# Side-chain substitutions in a minibinder against an ankyrin repeat protein

The target, an ankyrin repeat protein from Bacillota, presents a chemically mixed surface, with aromatic rings interspersed among lysines, acidic residues and small polar side chains. A binder has to cover the rings while compensating the polar groups for the water it displaces. All structures and changes in binding described here are computed, and none has been checked by experiment.

Target sequence: MPTKKADIYTLAKFGDLGAFKESFKIENINDKSESGSGLLHYAISGLKFDIAMFLIENGIDVNITNEVGQTALHYICNYPNIDVAKCILKHGGDINIRDKYYNNALWTAVFNCKGRYYDMVELFMEYSPDVETKNNAGRSPLDFAIQVGNEKLIKMLRKKE

Starting binder, 81 residues: MKELVRLLKELMNVYRTIRQDAMYLQGGYDEKGPEYAKRVAQIKKAGKKAKKLKAQIIKMLEGIELTDDEVGSFMSILYPD

Structure prediction before any mutation:
Amino acid sequence: MPTKKADIYTLAKFGDLGAFKESFKIENINDKSESGSGLLHYAISGLKFDIAMFLIENGIDVNITNEVGQTALHYICNYPNIDVAKCILKHGGDINIRDKYYNNALWTAVFNCKGRYYDMVELFMEYSPDVETKNNAGRSPLDFAIQVGNEKLIKMLRKKE
Amino acid sequence: MKELVRLLKELMNVYRTIRQDAMYLQGGYDEKGPEYAKRVAQIKKAGKKAKKLKAQIIKMLEGIELTDDEVGSFMSILYPD
Repeated sequence: MPTKKADIYTLAKFGDLGAFKESFKIENINDKSESGSGLLHYAISGLKFDIAMFLIENGIDVNITNEVGQTALHYICNYPNIDVAKCILKHGGDINIRDKYYNNALWTAVFNCKGRYYDMVELFMEYSPDVETKNNAGRSPLDFAIQVGNEKLIKMLRKKE
Repeated sequence: MKELVRLLKELMNVYRTIRQDAMYLQGGYDEKGPEYAKRVAQIKKAGKKAKKLKAQIIKMLEGIELTDDEVGSFMSILYPD
């Protein structure tokens, strides 16, 4: 544990909203940690969704990427909260930003669906995501759904807005 | 301070390796393939190394008076997202 004073990124991941607000400075909202991640990455991975919502509502750049090119939308697929995902998207989250492996957030949602987490995929389909561009493994989100034989997922990915 | 910086840099590199291997595992490759198994084993080994490095660094930090900025930098390395 830190000594008397936790840094802002540790507070985003492990602290409560009140403690976070006491140390938070709006002029630093888009800064990255020494490890190359933004405040929203820390909040989401720490399951601190009240802090995540606070940051989004106060104008954080929701498209900040970490050292491997992942955005908050990639993170919310691994640490799910549908309300935070909606908030990111409403504030201009770009669902088609590609990480270092050339995956967009839809890929991550589809890969993690595992026959049960369809609500994130359903939400993302409202924002015209790229379902067909292949990642570095040669697979698109649609290719993966076909490969695993998930008919519900295939149907969702072929649904036009 | 020289040894502390070296250990921090080593820890950052260990975490970078873990993240790269984890991204491979999420890429849709054959889960029964030897490369997948290799990456899983590498993550496990790197995780043990990270735990050891963190303990060494935390112990060294207990004897050092740090500025608030230094605390922030070191904590973000010790506890990445």

In the starting model, binder helix 1 and the following loop lie against a region that includes target V68, Y101 and F111. Helix 3 and the C-terminal tail meet target residues including K13, F14, E34 and Y42. Each variant is made from and compared with the template, meaning the best design so far.

## Helix 3 and the binder's loops

M75V is expected to reduce affinity sharply. Binder M75, in helix 3, only grazes target D7 and T10, yet with valine the model finds no reliable binding arrangement. Such light contacts hardly explain the loss. One possibility is that valine, which branches at the β-carbon and is less favorable in helices, disturbs the local backbone. The starting design remains the template.

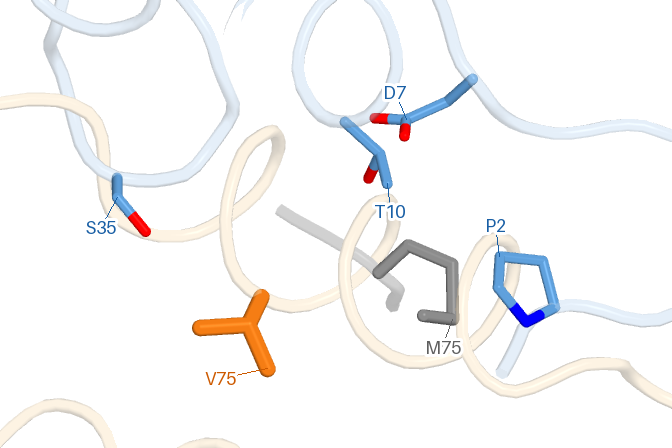
M75V is overlaid on the template's pose near target P2, D7, T10 and S35, with the old side chain in gray, the new one in orange and target residues in blue. In every panel, a dashed line is a polar contact in that particular model; some don't hold up in repeat predictions, and the text doesn't count them.

G27A+D81L is predicted to be strongly deleterious. In the template, the backbone of G27, just beyond helix 1, hydrogen-bonds to target N135. The binder's last residue, D81, hydrogen-bonds to target S37 and Y75 and nestles against these residues, H41 and Y42. The variant cannot be placed with confidence and is dropped. Alanine may restrict a turn that needs glycine's flexibility, and a leucine side chain cannot form hydrogen bonds, but the pair does not separate these effects.

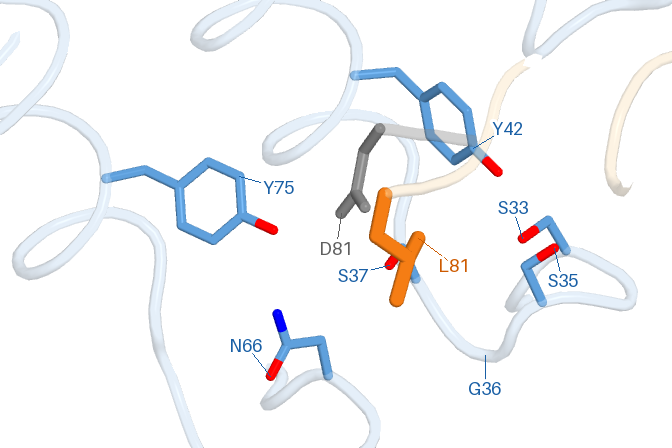
D81L is superimposed on the template's pose, among target residues including S35, S37, Y42 and Y75.

For P80E, a large reduction in affinity is expected. Binder P80 sits in the tail and hydrogen-bonds to target K13 through its backbone. Glutamate could in principle keep that bond, but the variant has no well-defined bound position. Proline's ring may help by limiting the tail's motion and orienting the neighboring aspartate. The template keeps P80.

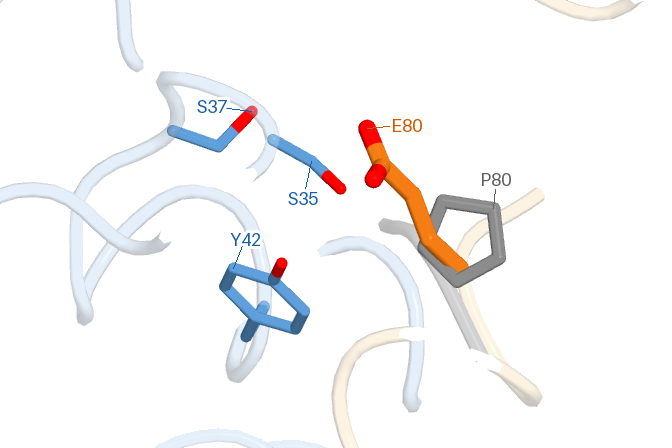
P80E is shown on the template's pose beside target S35, S37 and Y42.

I77T is predicted to be highly deleterious. Binder I77, in helix 3, rests against target E34, whereas the threonine variant yields no dependable complex. Threonine keeps the β-branch but is smaller and more polar, so it may weaken nonpolar packing against the target or within the binder. Isoleucine stays.

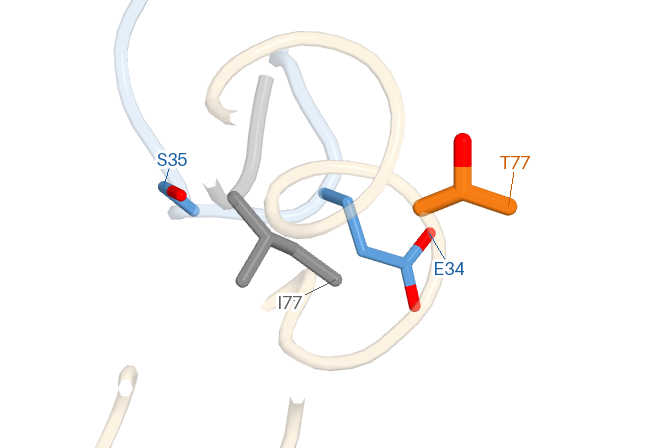
I77T is overlaid on the template's pose next to target E34 and S35.

D81N is expected to reduce affinity greatly. Asparagine is close in size and shape to the aspartate that bonds to target S37 and Y75, yet the binder's placement becomes uncertain. The amide removes a negative charge and replaces an accepting oxygen with a donor group. This single substitution suggests that the hydroxyl-lined site favors the carboxylate itself, and D81 is retained.

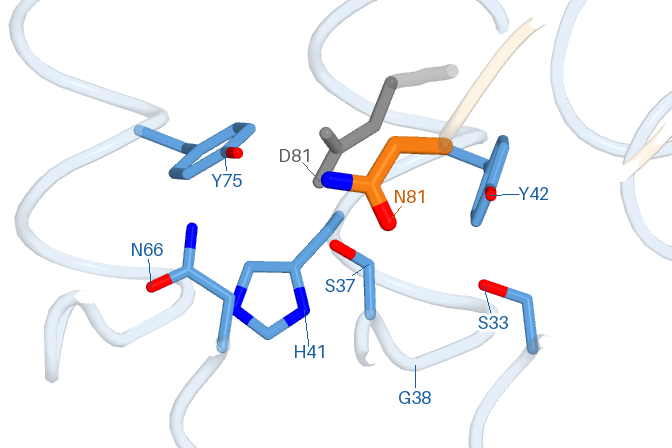
D81N appears on the template's pose, surrounded by target residues including S37, H41, Y42 and Y75.

The prediction for I77L+Y79Q is strongly deleterious. In the template, I77 contacts target E34 and the tail residue Y79 leans on target F14; the variant gives no trustworthy arrangement to compare. Glutamine removes an aromatic partner for F14, while leucine preserves hydrophobicity but changes shape. Either could be responsible, and neither is carried forward.

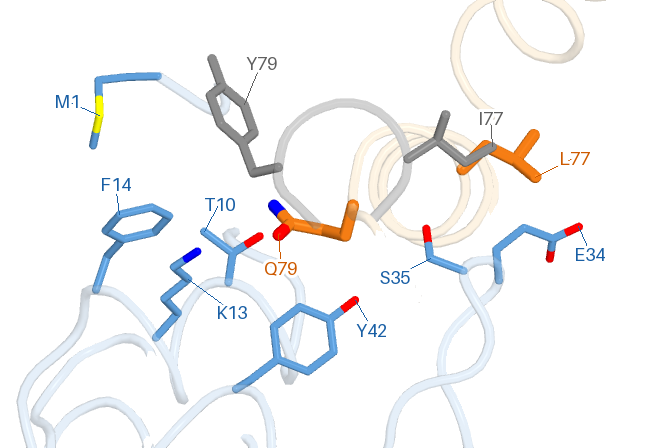
I77L+Y79Q is superimposed on the template's pose near target residues including K13, F14, E34 and Y42.

R19K+D81H is also expected to reduce affinity by a wide margin. Binder R19, in helix 1, lies against target V68, and D81 occupies the site around target S37 and Y75. No convincing complex emerges once they are replaced. Lysine preserves the positive charge, while histidine puts a bulkier, mostly neutral ring in place of the carboxylate. The D81N result makes histidine a plausible cause, although lysine may contribute. The template is unchanged.

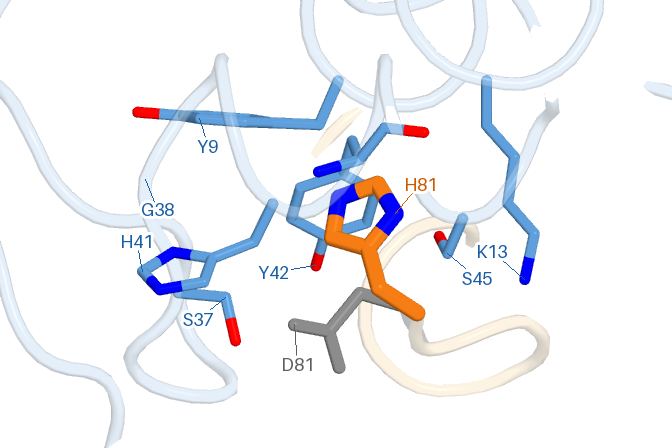
D81H is laid over the template's pose, with target K13, S37, H41 and Y42 among the residues drawn.

## Helix 1 beside target K100 and Y101

Q20D is expected to enhance affinity greatly. Binder Q20 makes only glancing contact with target K100, whereas D20 forms a salt bridge with that lysine, hydrogen-bonds to target Y101 and sits against it. A carboxylate plausibly suits this spot because a positive charge and a hydroxyl donor lie side by side. One helical turn away, binder R16 gains a salt bridge with target E67, which may add to the benefit. This variant becomes the template.

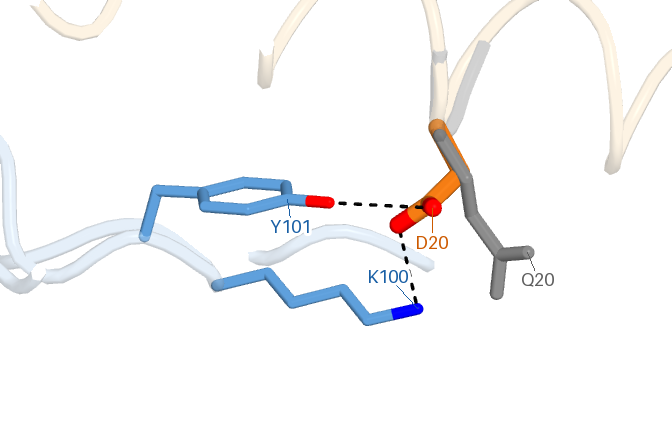
Q20D is shown with target K100 and Y101.

## The C-terminal residue

D81Y is predicted to be severely deleterious. The template's aspartate bonds to target S37 and Y75, but with tyrosine the model no longer settles on a binding mode. Although target H41, Y42 and Y75 might seem inviting partners for another ring, tyrosine is uncharged and probably too long to reproduce the aspartate's geometry. The template continues with Q20D alone.

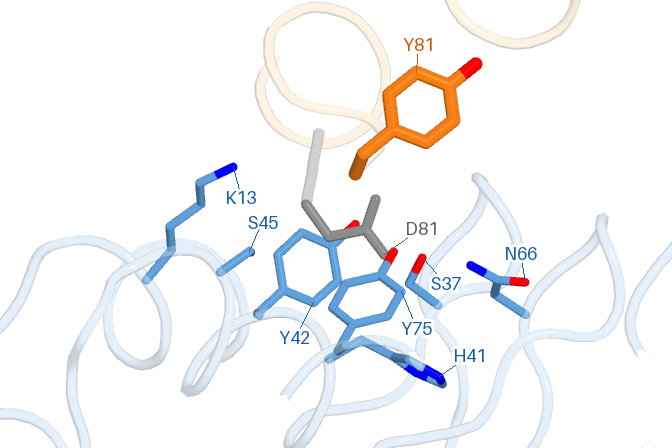
D81Y is shown among target residues including S37, H41, Y42 and Y75.

## The target-facing sides of helices 1 and 3

M12R+V71R is predicted to be beneficial. Binder M12, in helix 1, brushes target E34, and V71, in helix 3, lightly contacts target T3 and K5. Neither arginine holds a persistent contact with the target, and binder I77 loses its packing against E34, so the contacts do not explain the gain. Charged side chains may simply suit these peripheral positions better than hydrophobic ones. Both substitutions enter the template, with their separate contributions unknown.

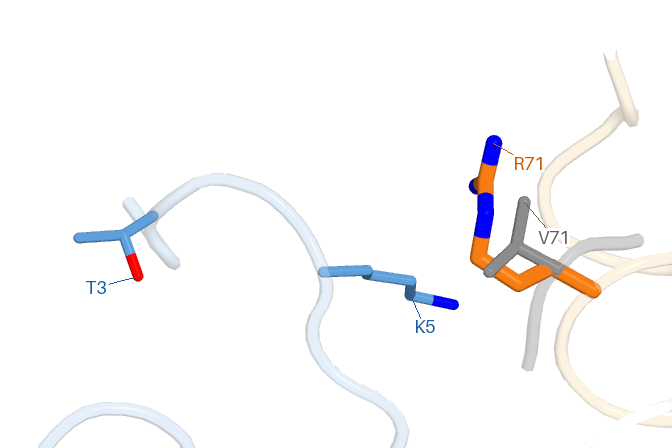
V71R is shown near target T3 and K5.

D20A is expected to reduce affinity. Alanine gives up the salt bridge to target K100 and the hydrogen bond to target Y101, keeping only a faint contact with the tyrosine. Binder R39, in helix 2, also loses its hydrogen bond to Y101. Together with Q20D, this suggests that the carboxylate supports a small polar network and that a shorter side chain alone is insufficient. D20 stays.

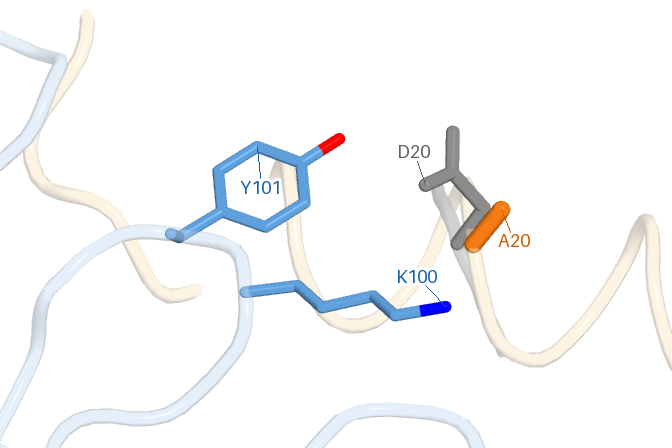
D20A is shown beside target K100 and Y101.

With M75N, affinity is expected to be enhanced. In the current template, M75 lies against target D7, and asparagine turns that contact into a hydrogen bond. An amide donor is a natural partner for a carboxylate, and it probably offsets the displaced water better than methionine does. N75 joins D20, R12 and R71 in the template.

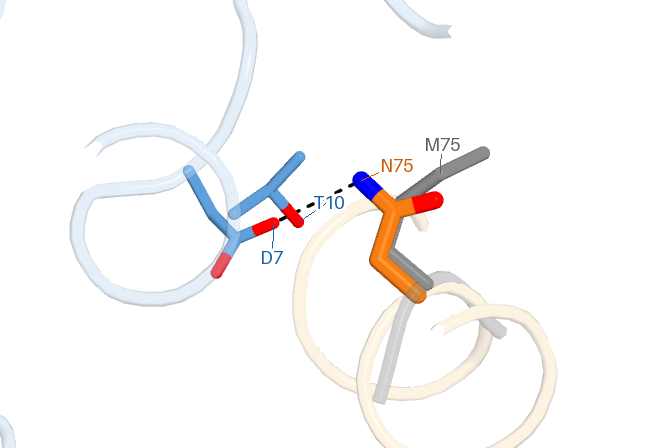
M75N is shown with target D7 and T10.

N75T is predicted to be strongly deleterious. Threonine still hydrogen-bonds to target D7, but nearby binder S73 loses its hydrogen bond to target E34. A bond to D7 is therefore not enough. Threonine and valine both branch at the β-carbon and both fare badly here, albeit in different templates, while methionine and asparagine lack that branch. Bulk close to the backbone may shift helix 3 and disturb neighboring contacts. The template retains N75.

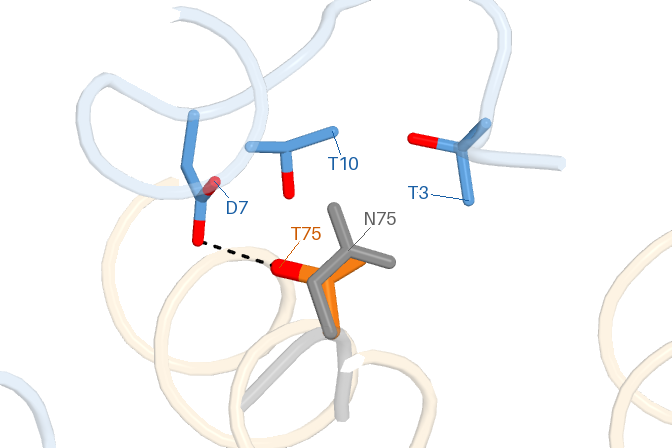
N75T is shown near target T3, D7 and T10.

## The tail near target K13 and Y42

D81Y, made this time in the template carrying R12, R71 and N75, is again expected to reduce affinity sharply. The aspartate's fit among target S37, H41, Y42 and Y75 gives way to a complex too uncertain to interpret. The predicted gains elsewhere apparently cannot compensate for losing this side chain, and D81 is kept.

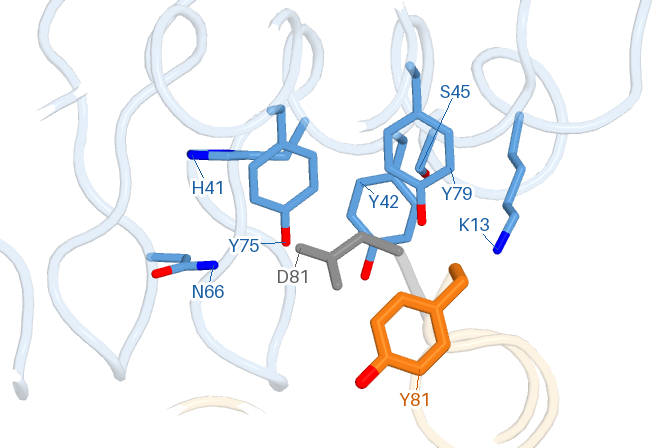
D81Y is overlaid on the template's pose near target residues including K13, H41, Y42 and Y75.

P80W is predicted to be deleterious. Tryptophan preserves the backbone hydrogen bond to target K13 and adds packing against target S35. Next door, binder D81 gains a backbone hydrogen bond to K13 but loses its packing against target H41. The added contacts seem not to repay the change in how the terminal residue sits. As with P80E, the result fits a role for proline in shaping the tail, and P80 remains.

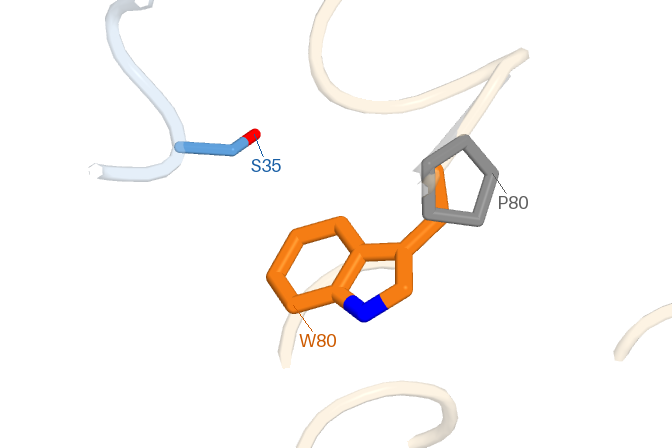
P80W is shown beside target S35.

## The whole interface

The best design overall is M12R+Q20D+V71R+M75N. It is expected to have much higher affinity than the starting binder, and its interface is modeled with confidence.

Final sequence: MKELVRLLKELRNVYRTIRDDAMYLQGGYDEKGPEYAKRVAQIKKAGKKAKKLKAQIIKMLEGIELTDDERGSFNSILYPD

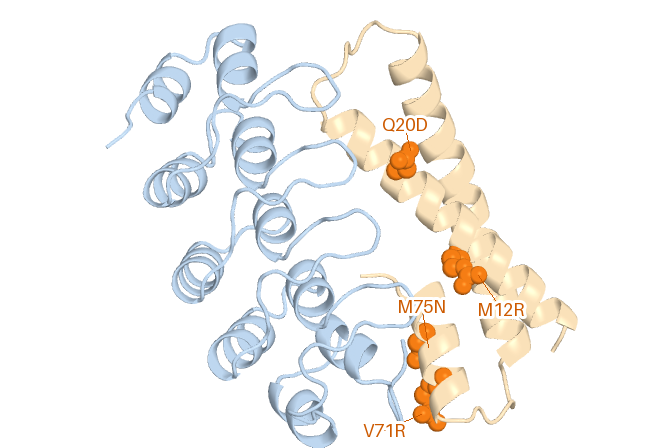
The final complex is shown with the target in pale blue, the binder in pale orange and the side chains introduced by M12R+Q20D+V71R+M75N as orange spheres.

The predictions favor a binder with aspartates at positions 20 and 81. D20 pairs with target K100 and Y101, accompanied by binder R39 on Y101 and binder R16 on target E67. D81 fits among target S37, H41, Y42 and Y75, preferably with proline just before it. At position 75, asparagine is the best of the side chains tried, offering target D7 a hydrogen bond without a β-branch. Arginines at positions 12 and 71 are favored as a pair, though neither has a steady partner on the target.

Other contacts in the final model are not probed by single substitutions. Binder M23, Y24 and Y29 gather around target Y101, binder R19 covers target V68, and binder Y79 lies against target P2 and F14. The binder's Q26–G28 segment hydrogen-bonds to target N78, W107, N135 and R139, largely through backbone interactions, while binder S73 and S76 bond to target E34 and S35, respectively.

The predictions argue against neutral or bulky replacements for binder D81, glutamine or alanine at position 20, valine or threonine at 75, threonine at 77, and glutamate or tryptophan at 80. On this surface they favor short polar side chains matched to their partners in charge and geometry, held by a backbone that keeps the neighboring contacts in place.